The target was the secretion system C-terminal sorting domain-containing protein from Chryseobacterium sp. PMSZPI.

Target sequence: MITDIRVYPNPVKDILHISNTTSEDYKIFDMGGKLIDSGKLQRGTVNVSSLIKGAYMLQIGEIAKRFIKN

Starting minibinder sequence: DEDLLDIKNWLKKNSGKLRDYSEEELEKQPKVKKVSKKYGKIFEKYSGTIKGLKKAYKKLKKAAKKYSGEERKFVENILLMALMIYFSELLSQ

Modelled complex:
């Protein structure tokens, strides 16, 4: 059974919230396929305030979600 | 649908093979970096619709045939990323 996650807000300015996760490990890729950040969620959140505005892929386990940084 | 079956089969063969490409690793591989610049905007161009998925799949699969070695692996990695996002979004509906 594949468990979906929710990623919010989208677009996001500073703090990305991730719910319904079974993994604490995350990776963020830019649209060019480059890994730009990775680590562990902090109480279900990731601070993305340092990211340049644009679209990104968040990977947690085998689930990937696209989000927009404003 | 023959296109969706082909996509499903490709994903089955390639799932679990997602590779991490850091900026440092791309700088060490100028051929791969050049490919990244050419194909890296696929996420922005194609929607999460079935039509968009089919277009992205056909475009990237055709592009991968032009390359071998690490360049081909990178193009296939972009294709895998696109498919992972699409199917994740489909599951959320």
């Amino acid at each position: 059974m594949i468990t979906d996650i929710r990623v919010y807000p989208n677009p996001v300015k500073d703090i990305l919230h991730i719910s319904n996760t079974t993994s604490e490990d995350y990776k963020i890729f830019d649209m060019g396929g480059k890994l730009i950040d990775s680590g562990k969620l902090q109480r279900g959140t990731v601070n993305v305030s340092s990211l340049i505005k644009g679209a990104y892929m968040l990977q947690i386990g085998e689930i990937a979600k696209r989000f927009i940084k404003n | 649908d023959e296109d969706l079956l082909d996509i499903k089969n490709w994903l089955k063969k390639n799932s679990g093979k997602l590779r991490d490409y850091s900026e440092e690793e791309l700088e060490k591989q100028p051929k791969v970096k050049k490919v990244s610049k050419k194909y890296g905007k696929i996420f922005e161009k194609y929607s999460g619709t079935i039509k968009g998925l089919k277009k992205a799949y056909k475009k990237l699969k055709k592009a991968a045939k032009k390359y071998s070695g690490e360049e081909r692996k990178f193009v296939e990695n972009i294709l895998l990323m696109a498919l992972m996002i699409y199917f994740s979004e489909l599951l959320s509906q």

All structures and binding outcomes here were predicted by computation, and none was measured in an assay.

Round 1 tested E44Y in the binder's third helix. Relative to the template (the best design so far, here the starting one), it made the predicted interaction neither stronger nor weaker, and it was not kept. Tyrosine lay against target M31 as glutamate had. A salt bridge appeared elsewhere, between binder E89 and target R66, without evident benefit.

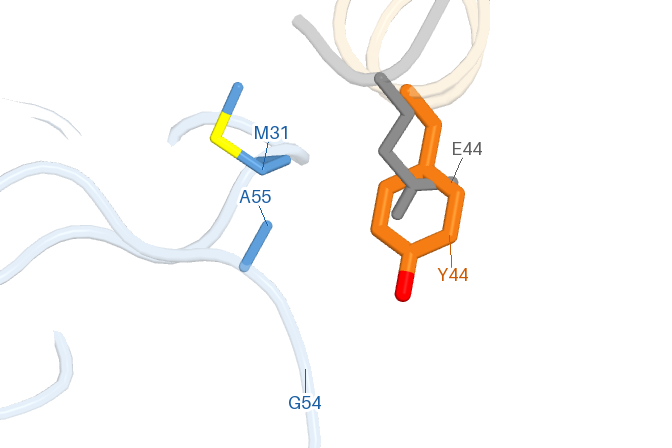
E44Y near target M31, G54 and A55, with the old side chain in gray, the new one in orange and target residues in blue. Throughout, dashed lines are the polar contacts of just the one model drawn; the discussion ignores those that don't recur across predictions.

In round 2, predicted binding by the I85L variant far surpassed that of the template. Isoleucine, in the binder's fifth helix, had touched the target's strand residues M57 and R66; leucine kept both and also reached A64 and K65. Binder S47 gained a hydrogen bond to target R66, and binder F74 met target G33. Leucine branches farther from the backbone and is better suited to helices, which may have let this helix settle more closely on the strands. I85L entered the template.

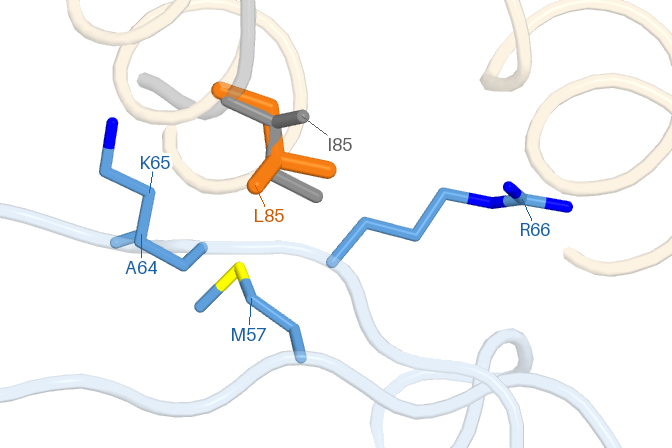
I85L with target M57, A64, K65 and R66.

In round 3, the E23K form was predicted to grip the target about as tightly as the template. This second-helix position lost its salt bridge to target K34 but stayed in contact with it, and binder S92 lost a hydrogen bond to target K65. Since even a charge reversal was tolerated, the bridge probably contributed little. The template kept E23.

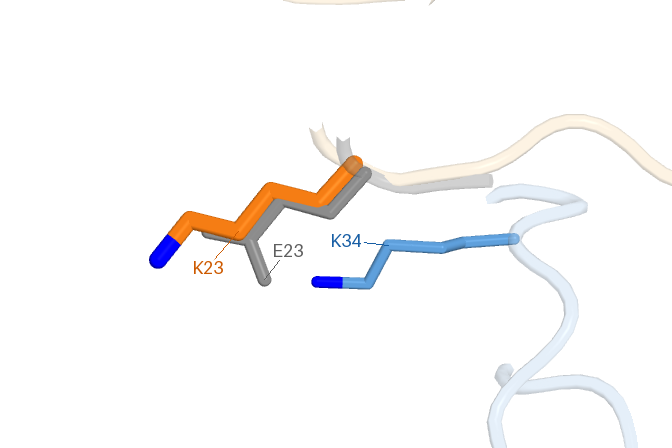
E23K beside target K34.

The computed outcome of L85E, in round 4, was a large loss of binding. Glutamate still touched target M57 and formed a salt bridge with R66, but no longer reached A64 or K65. Binder S88 also lost a hydrogen bond to target K65, and binder L91 left target D4. The new charge pair apparently could not repay the loss of nonpolar packing and the cost of partly burying a carboxylate. L85 stayed.

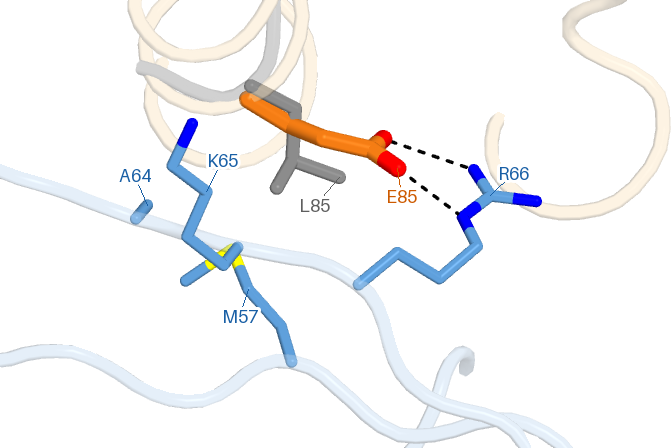
L85E with target M57, A64, K65 and R66.

In silico, round 5's L79E raised affinity for the target. Neither residue at this fifth-helix position made a lasting contact with the target, so direct interactions did not explain the gain. Elsewhere, binder K8 came against target I2 and binder F74 against target G32, which may reflect a small shift in how the binder sat. L79E joined I85L in the template.

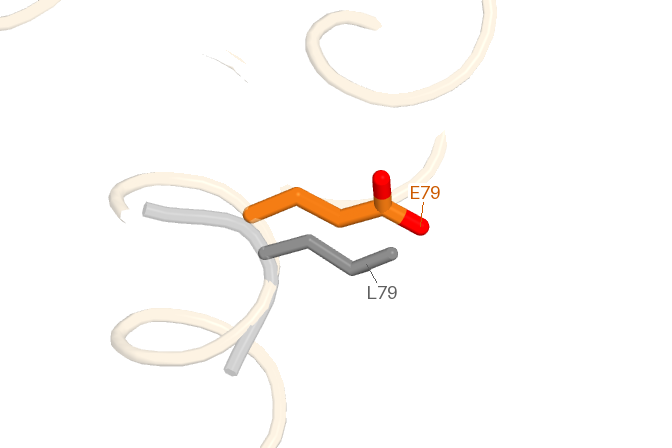
L79E, with no target residue near enough to be drawn.

Round 6 tested L91K, which made the predicted interaction weaker relative to the template. Leucine, near the end of the binder's fifth helix, had rested against target D4. Lysine lay against target I63 instead and formed no salt bridge with the aspartate. A flexible, charged side chain seemed a poor substitute for hydrophobic bulk here, and the mutation was dropped.

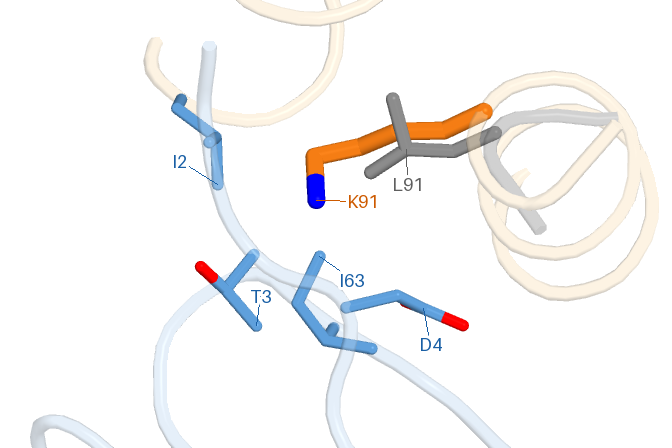
L91K with target I2, T3, D4 and I63.

In round 7, modelled binding by the M84R variant trailed far behind that of the template. The fifth-helix methionine had fitted against target Q59 and A64, whereas arginine only grazed those residues, G61 and E62. Binder S15 also lost its contact with target E62. Despite that nearby acid, no salt bridge formed, and the bulky charged group probably spoiled a close nonpolar fit. M84 was retained.

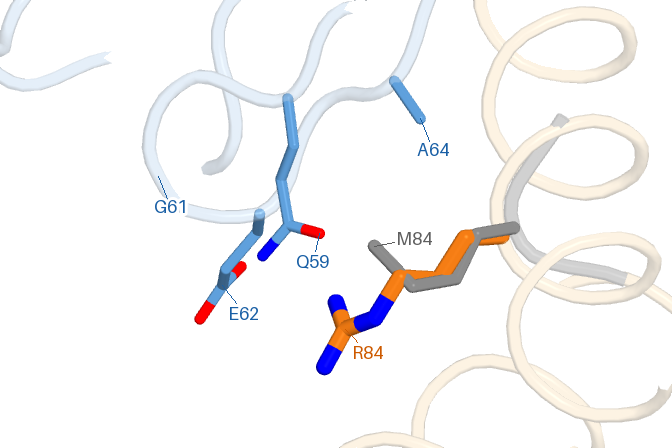
M84R with target Q59, G61, E62 and A64.

In round 8, the E44W form was expected to hold the target about as tightly as the template did. Binder E44 by now touched target M31 and A55, and tryptophan added I68 to these. The extra surface brought no clear return, suggesting that packing here did not limit binding. The mutation was set aside.

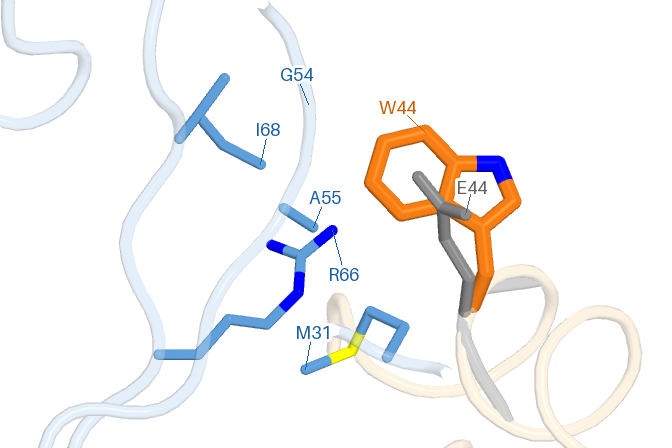
E44W with target M31, G54, A55, R66 and I68.

The predicted outcome of L91Y, in round 9, was no real change in binding. Tyrosine preserved the contact with target D4, extended to I2 and T3, and hydrogen-bonded to the backbone of I2. Unlike lysine, it offered a broad hydrophobic face, which may explain why it could stand in for leucine. The template was unchanged.

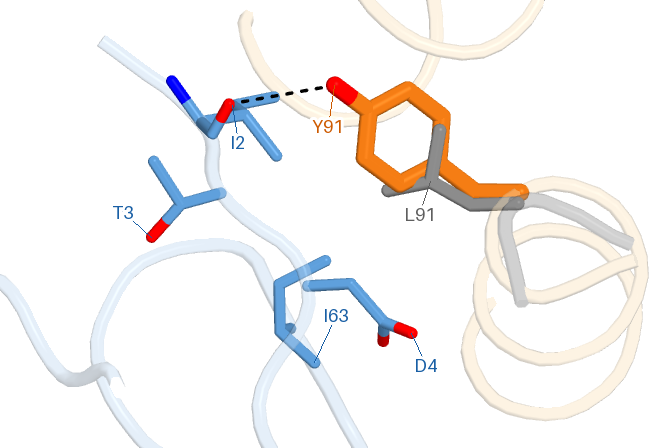
L91Y with target I2, T3, D4 and I63.

In the model, round 10's E44V did not appreciably alter affinity and was not adopted. The shorter valine kept the contact with target M31 but lost A55. With glutamate, tyrosine, tryptophan and valine all faring alike, binder position 44 appeared indifferent to both size and charge.

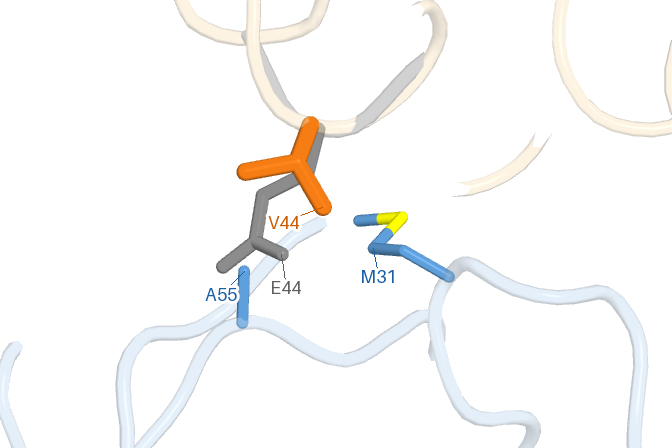
E44V with target M31 and A55.

Round 11 tested L91Q, and the computed interaction was weaker than the template's. Glutamine gave up the contact with target D4 and found no stable replacement, while binder K8 parted from target I2. Together with the lysine and tyrosine results, this suggested that the position needed hydrophobic bulk more than a flexible polar group. L91 stayed.

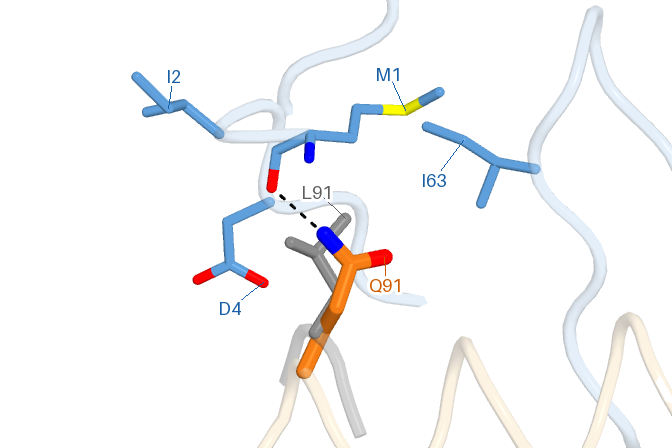
L91Q with target M1, I2, D4 and I63.

In round 12, predicted binding by the L18G variant fell far short of the template's. This leucine, in a binder loop, had lain against the ring of target F29, and glycine had no side chain to do so. Binder D20 came into contact with F29, and binder S15 lost target E62. The likely cause was the loss of a hydrophobic anchor, perhaps compounded by a more mobile loop. L18 was retained.

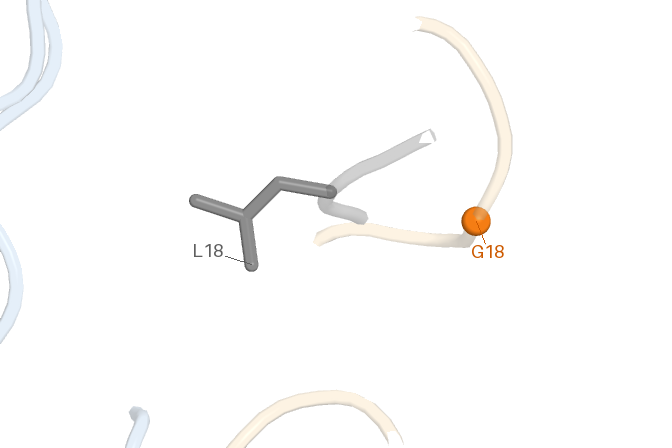
L18G, with the old binder laid onto the new pose and no target residue near enough to be drawn.

In round 13, the F74L form was predicted to grip the target more tightly. Phenylalanine, in the binder's fifth helix, had pressed against the target's loop residues G32 and G33, while leucine only brushed G32. The smaller side chain may have eased crowding at this glycine turn, though the contacts alone did not account for the gain. F74L was carried forward with I85L and L79E.

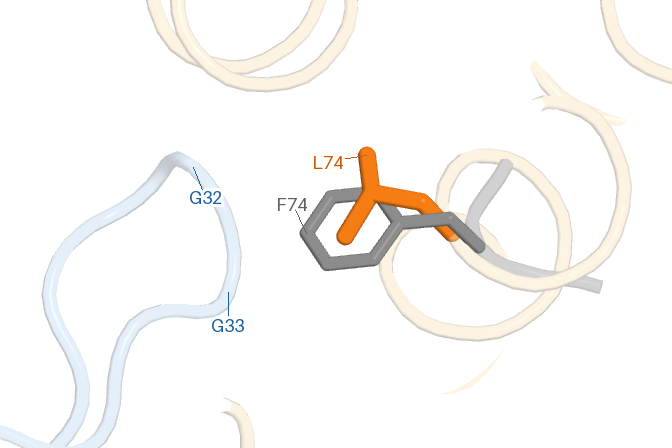
F74L beside target G32 and G33.

The modelled outcome of Y21E, in round 14, was essentially unchanged binding. This binder loop residue made a backbone-to-backbone hydrogen bond with target L35 both before and after. Such a bond needs no particular side chain, which probably explained the tolerance. The template kept Y21.

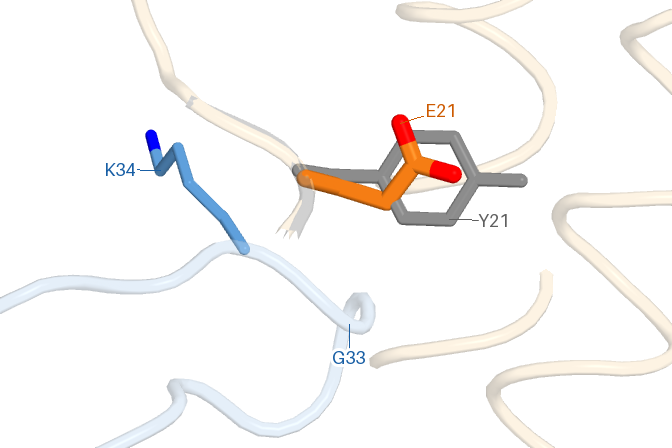
Y21E near target G33 and K34.

In silico, round 15's F43H left affinity about where it was. Histidine, in the binder's third helix, maintained phenylalanine's contact with target M31 and added a hydrogen bond to its backbone. Binder M81 meanwhile exchanged target F29 for M31. These gains and losses may have offset each other, and the mutation was not kept.

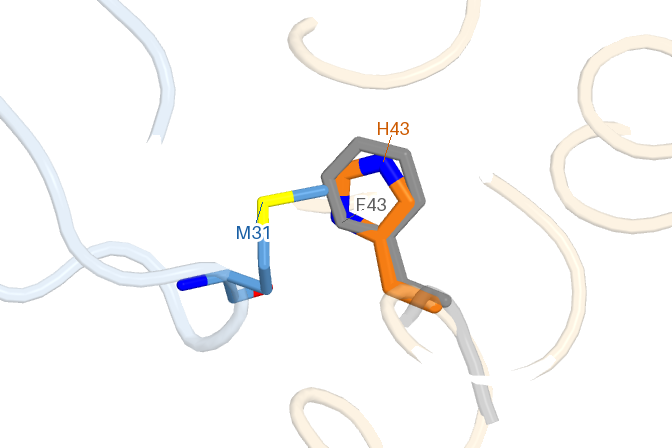
F43H beside target M31.

Round 16 tested L26F, which neither strengthened nor weakened the predicted interaction. Both side chains lay against target K34 from the binder's second helix. Either could presumably cover the lysine's aliphatic stem, and the larger ring found no additional partner. L26 remained.

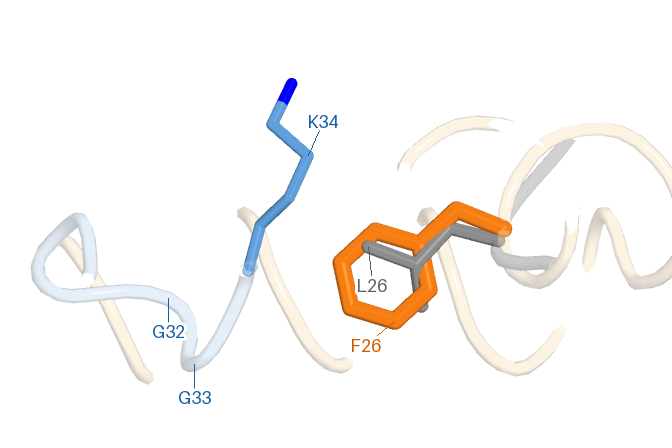
L26F with target G32, G33 and K34.

In round 17, computed binding by the E23N variant resembled that of the template. Asparagine stayed against target K34 and replaced the salt bridge with a hydrogen bond. As with lysine at this position, the negative charge appeared dispensable. The mutation was not adopted.

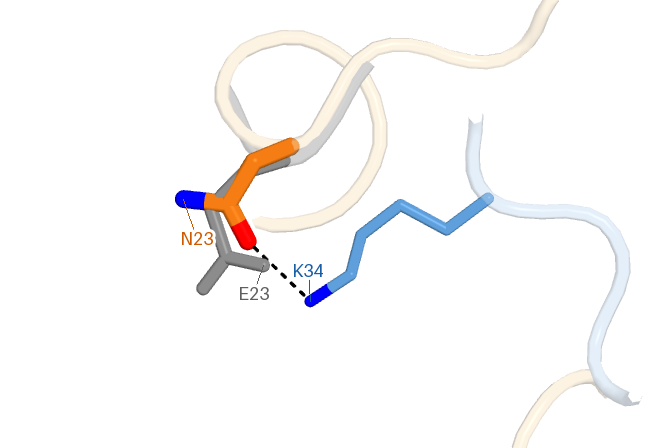
E23N beside target K34.

In round 18, the E23D form was expected to grip the target about as firmly as the template. The shorter acid preserved both the contact and the salt bridge with target K34. Elsewhere, binder K8 gained a hydrogen bond to the backbone of target I2, and binder L91 returned to target D4, with no clear effect. E23 stayed.

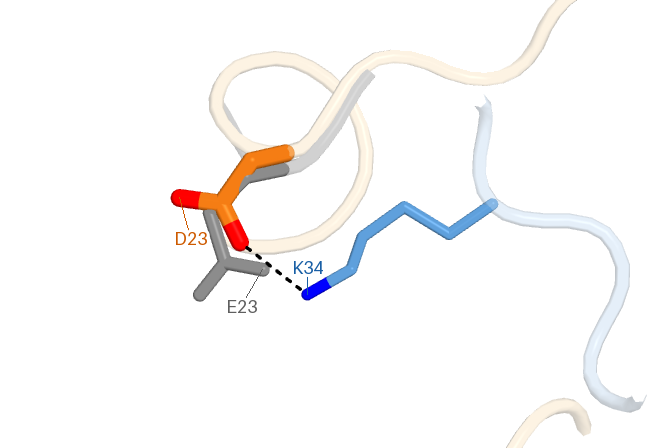
E23D beside target K34.

The predicted outcome of I78Q, in round 19, was no meaningful change in binding. Like isoleucine, glutamine touched target G32 from the binder's fifth helix, and it added hydrogen bonds to the backbone of M31 and G32. Binder S36 gained contact with target G32, while binder E44 and N77 bonded to the backbone of target A55 and G33, respectively. These bonds may only have replaced ones to water, and the mutation was not kept.

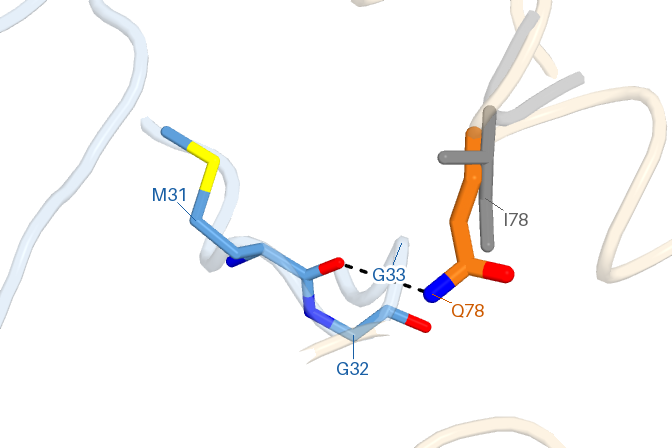
I78Q with target M31, G32 and G33.

The best design overall carried F74L, L79E and I85L. Its predicted binding was far better than the starting design's, and its interface was modelled with confidence.

Final sequence: DEDLLDIKNWLKKNSGKLRDYSEEELEKQPKVKKVSKKYGKIFEKYSGTIKGLKKAYKKLKKAAKKYSGEERKLVENIELMALMLYFSELLSQ

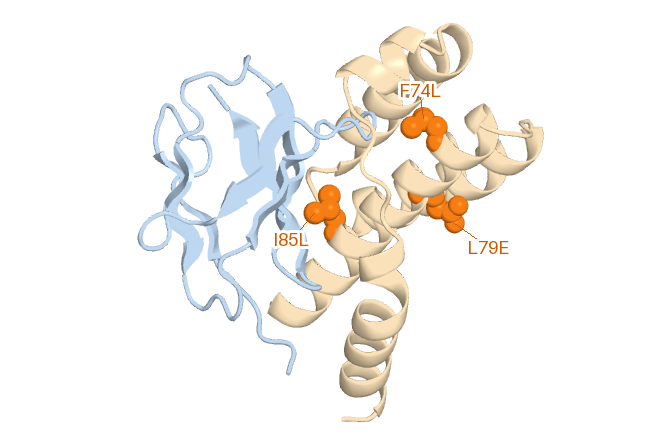
The final complex, with the target in pale blue, the binder in pale orange and the side chains that differ from the start as orange spheres.

The predictions favored a binder that laid well-fitted nonpolar side chains on the target's strands. Binder L85 covered target M57 and A64 through R66, binder M84 met target Q59 and A64, and binder L18 rested on target F29. Charge at 84 or 85, or glycine at 18, caused the largest predicted losses. Binder M81 also lay in this patch but was never varied. Position 91 did best with leucine or tyrosine and worse with lysine or glutamine, although L91 made no steady contact in the final model. Leucine was preferred to phenylalanine at binder position 74, beside the target's glycine turn, and glutamate to leucine at 79, away from direct contact.

Binder positions 21, 23, 26, 43, 44 and 78, mostly along the target's loop from M31 to L35, tolerated every substitution tried, but extra hydrogen bonds or bulk there brought no clear gain. Above all, the predictions favored preserving the hydrophobic fit at 18, 84 and 85, and not trading it for a possible salt bridge.